The target is a YozE family protein from Streptomyces.

Target sequence: MPRRQGWTMEGFTAWLLTHLRDQSAMGDLARMAAADPDWPSDPDRLGTYTDHLERRGATRAVLEDLTDAWIRYAAR

Starting minibinder sequence: MTNRERAEEFMQKALNAGIPAERFLEAVKATKRQMEEAKESGTGSDENGKFLIAYLDVYIEVLEEAINQ

Computed backbone of the complex, before any changes:
């Protein structure tokens, strides 16, 4: 049976990975997510990702970049 | 760059991408509610919750000024 990809491929991470080749802060985040074997997939909330990044020692600037990307995703 | 200057630049980028200012404001407000609910219920990380809520409030101020001028 085909797997429904929507539960991981409809969320923020799936959207972010469409920017994988962008030369921007958003592209940097996409590449970071692609390279992280522990990158979270749910729940689809900003806190999911900022909590993960905080645990990895992300700077405030990275958290702001992630939040900007999230807002763009939420407003899509 | 100040938080206000950052928000103004990001708003302009969103407008250039075709996102109406009111839809962008809706998204920011919804995100802020989400962070507030997580903080109050004790789910997720609270460590940066206060910081990020304040960051979102700056966006709200800039967007409301732009819409309601």
């Amino acid at each position: 049976m085909p797997r429904r990809q929507g539960w991981t491929m409809e969320g923020f991470t799936a959207w972010l990975l469409t920017h994988l080749r962008d030369q921007s802060a958003m592209g940097d985040l996409a590449r970071m997510a692609a390279a992280d074997p522990d990158w979270p997939s749910d729940p689809d909330r900003l806190g999911t990702y900022t909590d993960h990044l905080e645990r990895r020692g992300a700077t405030r600037a990275v958290l702001e970049d992630l939040t900007d990307a999230w807002i763009r995703y939420a407003a899509r | 760059m100040t938080n206000r200057e950052r928000a103004e630049e990001f708003m302009q980028k969103a407008l250039n991408a075709g996102i109406p200012a009111e839809r962008f404001l809706e998204a920011v407000k919804a995100t802020k509610r989400q962070m507030e609910e997580a903080k109050e219920s004790g789910t997720g990380s609270d460590e940066n919750g206060k910081f990020l809520i304040a960051y979102l409030d700056v966006y709200i101020e800039v967007l409301e000024e732009a819409i309601n001028q």

All structures and binding outcomes here were computed, and none was measured.

The first mutant modeled carried R6L and F51L, and it appeared to leave binding unaffected. Leucine at binder position 6, in helix 1, gave up arginine's salt bridges to target Asp65 and Asp68. In helix 3, binder Leu51 still lay against target Arg60 but no longer reached Glu64. These contacts seemed dispensable or offset by shifts elsewhere. The starting design remained the parent, the best design so far and the base for further swaps.

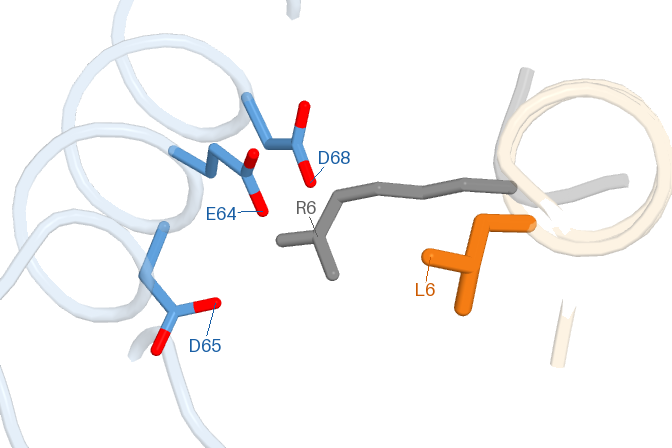
R6L near target Glu64, Asp65 and Asp68, with the old side chain gray, the new one orange and target residues blue. Dashes in these pictures mark polar contacts in a single prediction; the text follows the consensus of the predictions, so the two can differ.

Per the predictions, R23K, Q34H and Y55F together compromised binding. Binder Lys23 gained hydrogen bonds to the target backbone at Ala75 and Arg76. However, His34 lost glutamine's bond to the backbone of target Leu46, and binder Phe55, lacking tyrosine's hydroxyl, lost the bond to target Asp68. These losses may have outweighed the gain.

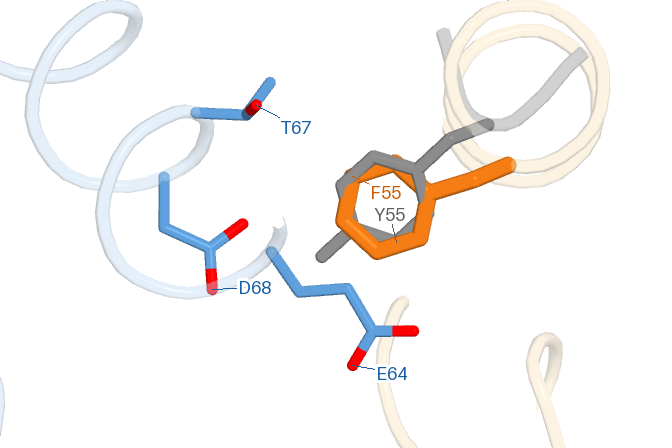
Y55F beside target Glu64, Thr67 and Asp68.

Owing to T31F and S45H, the predicted complex weakened greatly. In the parent, Thr31 of helix 2 nestled against target Leu46 and Trp70 and hydrogen-bonded to the latter, while the binder's loop residue Ser45 bonded to target Glu54. The mutant could not be placed reliably on the target, so crowding by the phenyl ring is only a plausible guess.

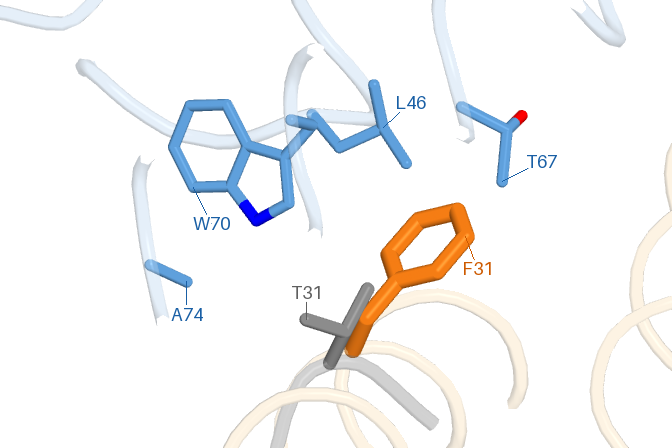
T31F among target Leu46, Thr67, Trp70 and Ala74.

Predicted affinity with T31F, M35Q and F51E showed a steep decline from the parent. Binder Met35 had touched target Leu46, and binder Phe51 had rested against target Arg60 and Glu64. Again no trustworthy bound structure emerged. The recurrence of T31F cast suspicion on bulk at that position, although the swap was never tested alone.

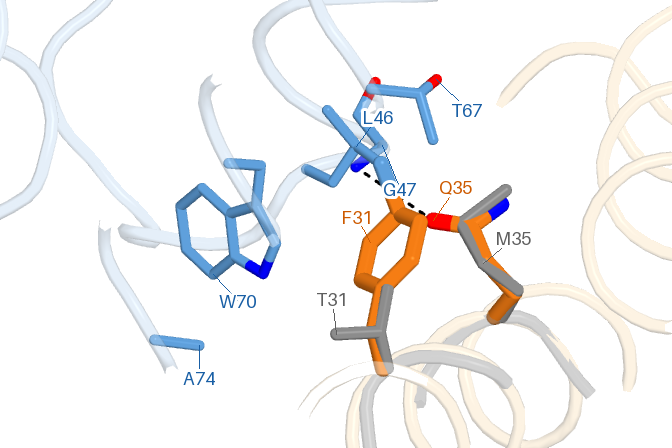
T31F and M35Q with target Leu46, Gly47, Thr67, Trp70 and Ala74.

Modeled next were R23L and L56Y, which appeared to impair binding severely. Binder Arg23 had only grazed target Ala75, whereas Leu56, in binder helix 3, had sat against target Ile71. A larger, more polar tyrosine may have fitted poorly there, but the mutant's placement was too uncertain to tell.

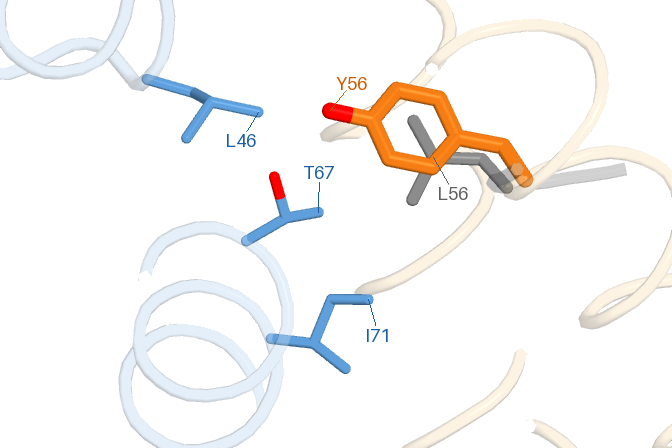
L56Y near target Leu46, Thr67 and Ile71.

By the calculations, A27L with Y59K appeared neutral. Leu27, in binder helix 2, covered target Ala74 and Ala75 as alanine had. Lys59, in binder helix 3, traded tyrosine's hydrogen bond with target Asp68 for a salt bridge and still touched Ile71. Each new side chain seemed to do roughly the old one's job, and neither was kept.

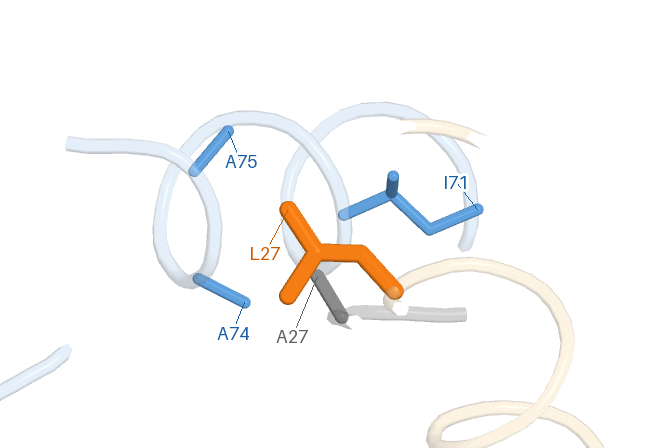
A27L beside target Ile71, Ala74 and Ala75.

With I19M and T31M, the modeled complex became much weaker. Binder loop residue 19 moved from target Arg72 to Ala75. Binder Met31 met target Trp70 and Ile71, without threonine's hydrogen bond or its contact with Leu46. Both had also vanished in the neutral mutants, so methionine's greater size seemed a likelier problem than the missing bond.

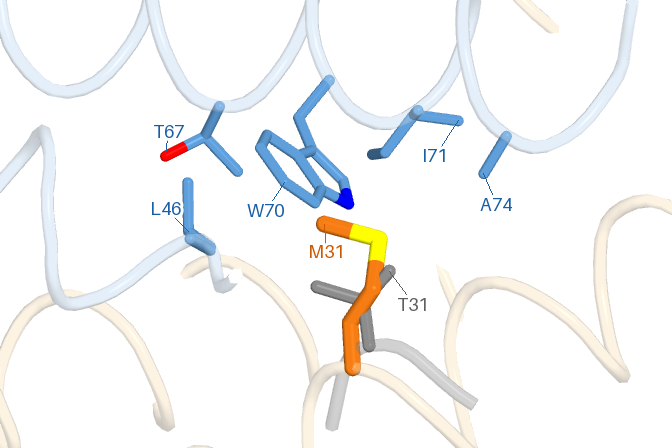
T31M among target Leu46, Thr67, Trp70, Ile71 and Ala74.

Computed affinity for R6Y with Q34Y fell below the parent's. Binder Tyr6 merely brushed target Glu64, and the salt bridges to Asp65 and Asp68 were gone. Binder Tyr34 spread over target Arg45, Leu46 and Gly47, bonding to the backbone of Gly47 instead of Leu46. Since losing those salt bridges had been tolerated earlier, the aromatic replacements themselves may have been the burden.

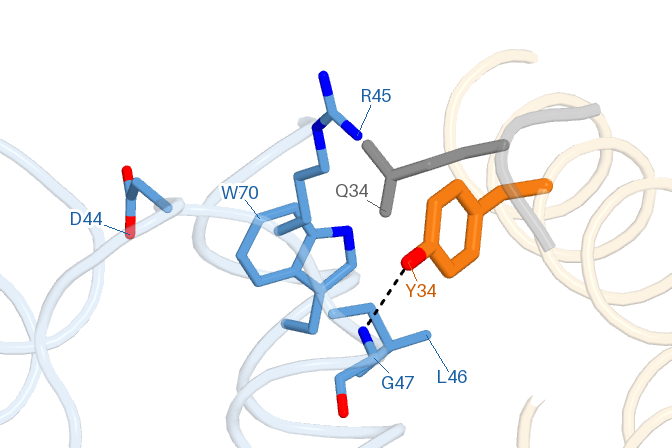
Q34Y with target Asp44, Arg45, Leu46, Gly47 and Trp70.

When T31L and N48F were modeled, they appeared to impair binding. Binder Leu31 contacted target Leu46, Trp70 and Ile71 but offered no side-chain hydrogen bond. Phe48, in binder helix 3, exchanged asparagine's bond to target Glu54 for contact with Thr50 and Arg60, while staying against Leu63. Binder Met35 and Leu56 also parted from target Leu46 and Ile71, respectively, suggesting that the added bulk disturbed the surrounding fit.

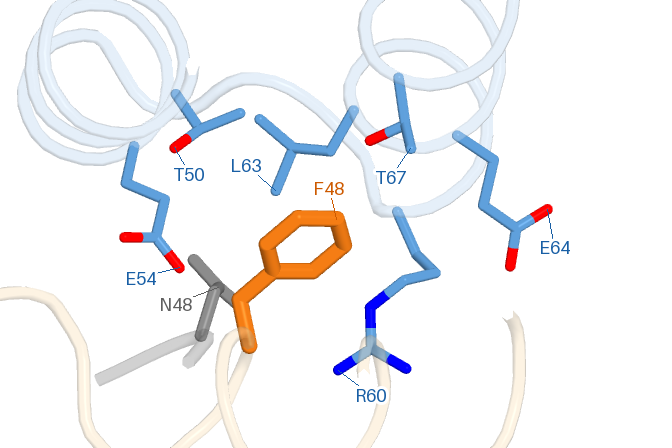
N48F among target Thr50, Glu54, Arg60, Leu63, Glu64 and Thr67.

According to the predictions, I19W, A27F and Q34W compromised binding. Binder Trp19 left target Arg72 for Ala74 and Ala75, binder Phe27 reached target Trp70 and Ile71, and binder Trp34 lost the bond to the backbone of target Leu46. Meanwhile, the binder's Val28 and Leu56 came away from target Ile71. The large rings may have made their contacts at the expense of existing hydrophobic packing.

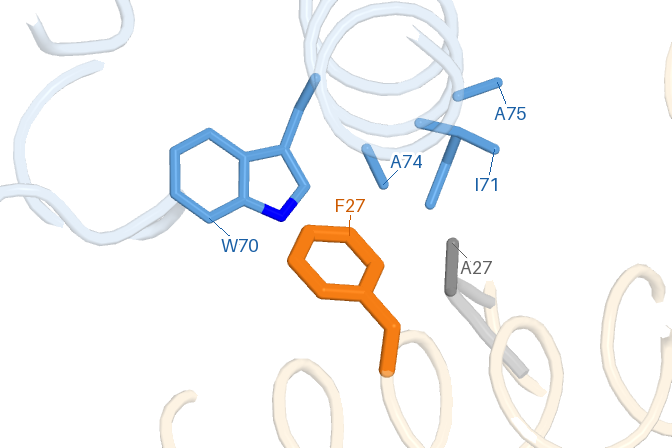
A27F beside target Trp70, Ile71, Ala74 and Ala75.

Owing to Q34M and Y59N, the predicted complex strengthened, and this mutant became the parent. Met34, in binder helix 2, gave up the backbone hydrogen bond but lay against target Arg45, Leu46 and Trp70, a patch that could suit a flexible nonpolar chain. Binder Asn59 made no lasting contact, where tyrosine had engaged target Asp68 and Ile71. Elsewhere, binder Arg6, Phe24 and Thr31 picked up target Glu64, Arg72 and Ile71, respectively. Either swap might have let the helices settle more favorably.

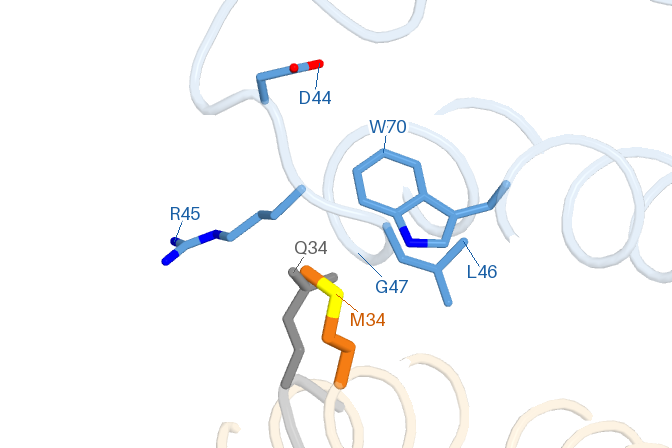
Q34M with target Asp44, Arg45, Leu46, Gly47 and Trp70.

Expected affinity with V28W, F51H and L52K dropped far below that of the new parent. Binder Trp28 touched target Ile71 as valine had, and binder His51 hydrogen-bonded to target Arg60 and Glu64. Binder Lys52 abandoned leucine's contacts with target Leu63 and Glu64 for a hydrogen bond to Thr50 and salt bridges to Asp51 and Glu54. Stripping water from charged groups is costly, so these pairings may not have repaid the lost packing. Tryptophan's bulk could also have contributed.

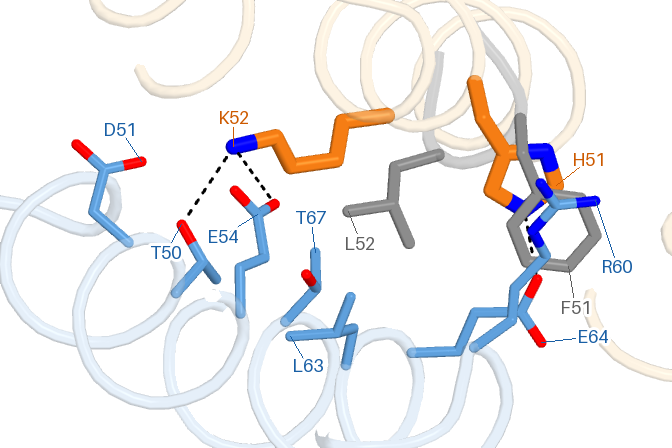
L52K and F51H among target Thr50, Asp51, Glu54, Arg60, Leu63, Glu64 and Thr67.

The next modeled mutant, M34Q with N48I, appeared to leave binding unchanged. Binder Gln34 recovered its bond to the backbone of target Leu46. Binder Ile48 stayed against target Glu54 and Leu63 but lost asparagine's hydrogen bonds to Glu54 and Arg60. The swaps may have been individually mild or may have canceled out, and the parent was retained.

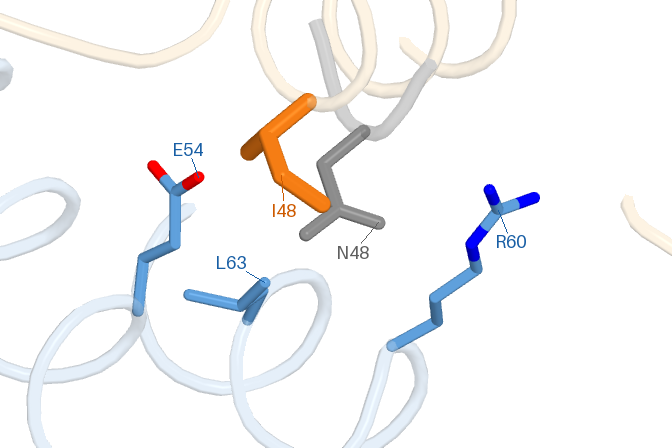
N48I near target Glu54, Arg60 and Leu63.

Per the calculations, F10Q, M34Q and G44V boosted binding, and all three were carried forward. In the binder loop, Gly44 had hardly reached target Asp51 and Glu54, whereas Val44 rested on target Thr50. Binder Met35 also gained Thr50, and binder Thr43 gained target Gly47. Gln10, in binder helix 1, kept contact with target Asp68 but released Ile71 and Arg72, while binder Gln34 again bonded to the backbone of target Leu46. A better-seated loop is an appealing explanation, but valine's contribution was not isolated.

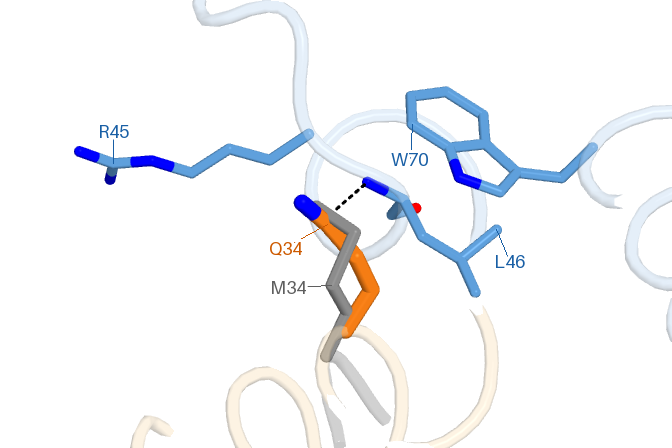
M34Q beside target Arg45, Leu46 and Trp70.

With T43D, S45R and F51D, the predicted complex held about as well as before, and the parent stayed. Binder residues 43 and 45 preserved their backbone hydrogen bonds to target Thr50, Asp51 and Glu54, although the new Asp43 sat near the like charge of target Asp51. The binder's own Asp51 formed a salt bridge with target Arg60, where phenylalanine had simply leaned. A loop that grips through its backbone can plausibly accept varied side chains.

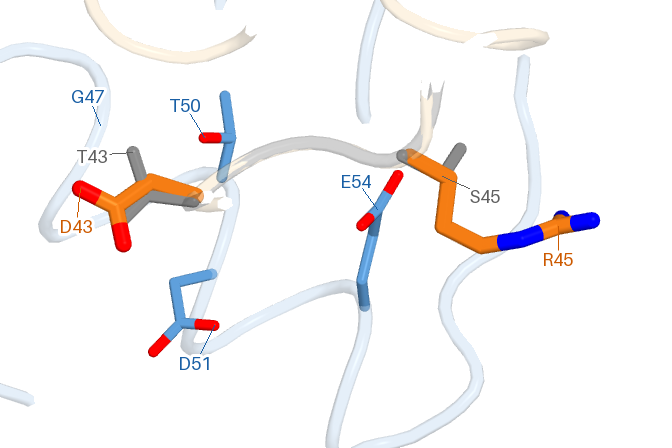
T43D and S45R with target Gly47, Thr50, Asp51 and Glu54.

Modeled affinity for Q10R, F24L and N48W declined sharply from the parent. Binder Arg10 formed a salt bridge with target Asp65, but binder Arg6 lost its bridge to target Asp68. Leu24, in binder helix 2, only skimmed target Ile71, which phenylalanine had covered, and binder Ala27 lost that contact too. Binder Trp48 kept a hydrogen bond to target Glu54 but not to Arg60. Loosening around target Ile71 seemed a likely cause.

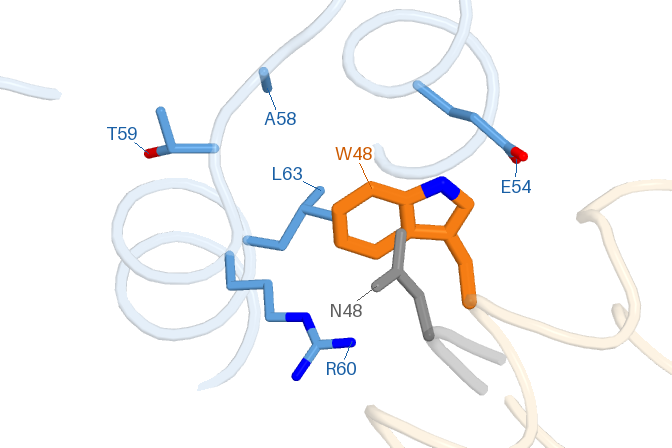
N48W among target Glu54, Ala58, Thr59, Arg60 and Leu63.

Modeled together, T43L, N48W and F51E appeared to leave binding unaffected and were not adopted. Binder Leu43 retained the backbone bonds to target Thr50 and Asp51. Binder Trp48 lay against target Glu54, Arg60 and Leu63 without asparagine's hydrogen bonds, and binder Glu51 paired with the charge of target Arg60. Tolerance of N48W and F51E here suggested that their companion swaps drove the earlier steep declines.

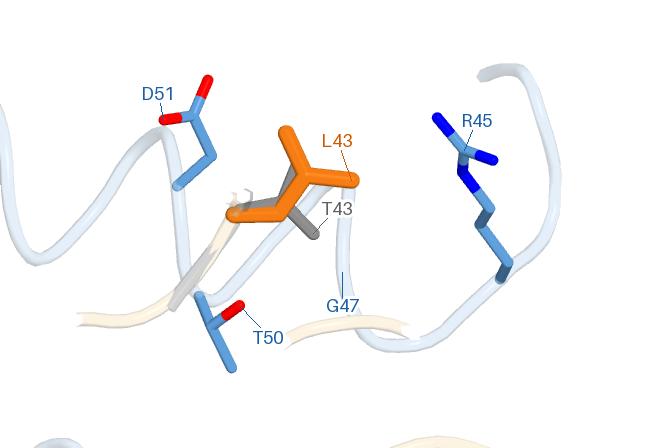
T43L near target Arg45, Gly47, Thr50 and Asp51.

The best design overall was the mutant made with F10Q, M34Q and G44V. It differed from the start by F10Q, G44V and Y59N, and it was predicted to bind far better, with a confidently modeled interface.

Final sequence: MTNRERAEEQMQKALNAGIPAERFLEAVKATKRQMEEAKESGTVSDENGKFLIAYLDVNIEVLEEAINQ

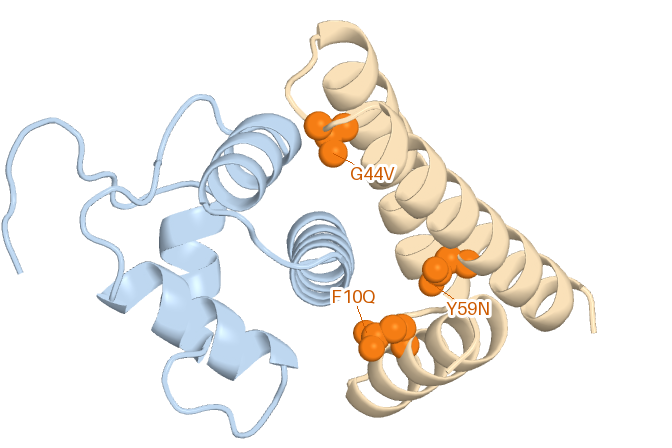
The whole final complex, with the target pale blue, the binder pale orange and side chains that differ from the start as orange spheres.

The predictions favored a binder that surrounded target Ile71 with closely fitting nonpolar groups: aromatic Phe24, small Ala27, Val28 and Thr31, and aliphatic Leu56. Binder Leu52 extended this packing to target Leu63. Around it, they favored a positive charge at binder position 6 facing target Glu64, Asp65 and Asp68, though a mutant without it tied, and a tyrosine at 55 bonding to that same Asp68. Glutamine or methionine suited position 34, beside target Leu46. The best design also placed loop Val44 on target Thr50, with the neighboring backbone bonded to target Thr50, Asp51 and Glu54, and it needed no aromatic ring at binder position 10 or 59. Binder positions 43, 45, 48 and 51 accepted varied side chains in some combinations.

The predictions disfavored every mutant with a larger residue at binder position 31 or an aromatic ring at 34, as well as those that shrank Phe24, put large rings at 27, 28 or 56, charged position 52 or removed the hydroxyl of Tyr55. Because swaps always came in groups, the warnings that recurred, at 31 and 34, carry the most weight.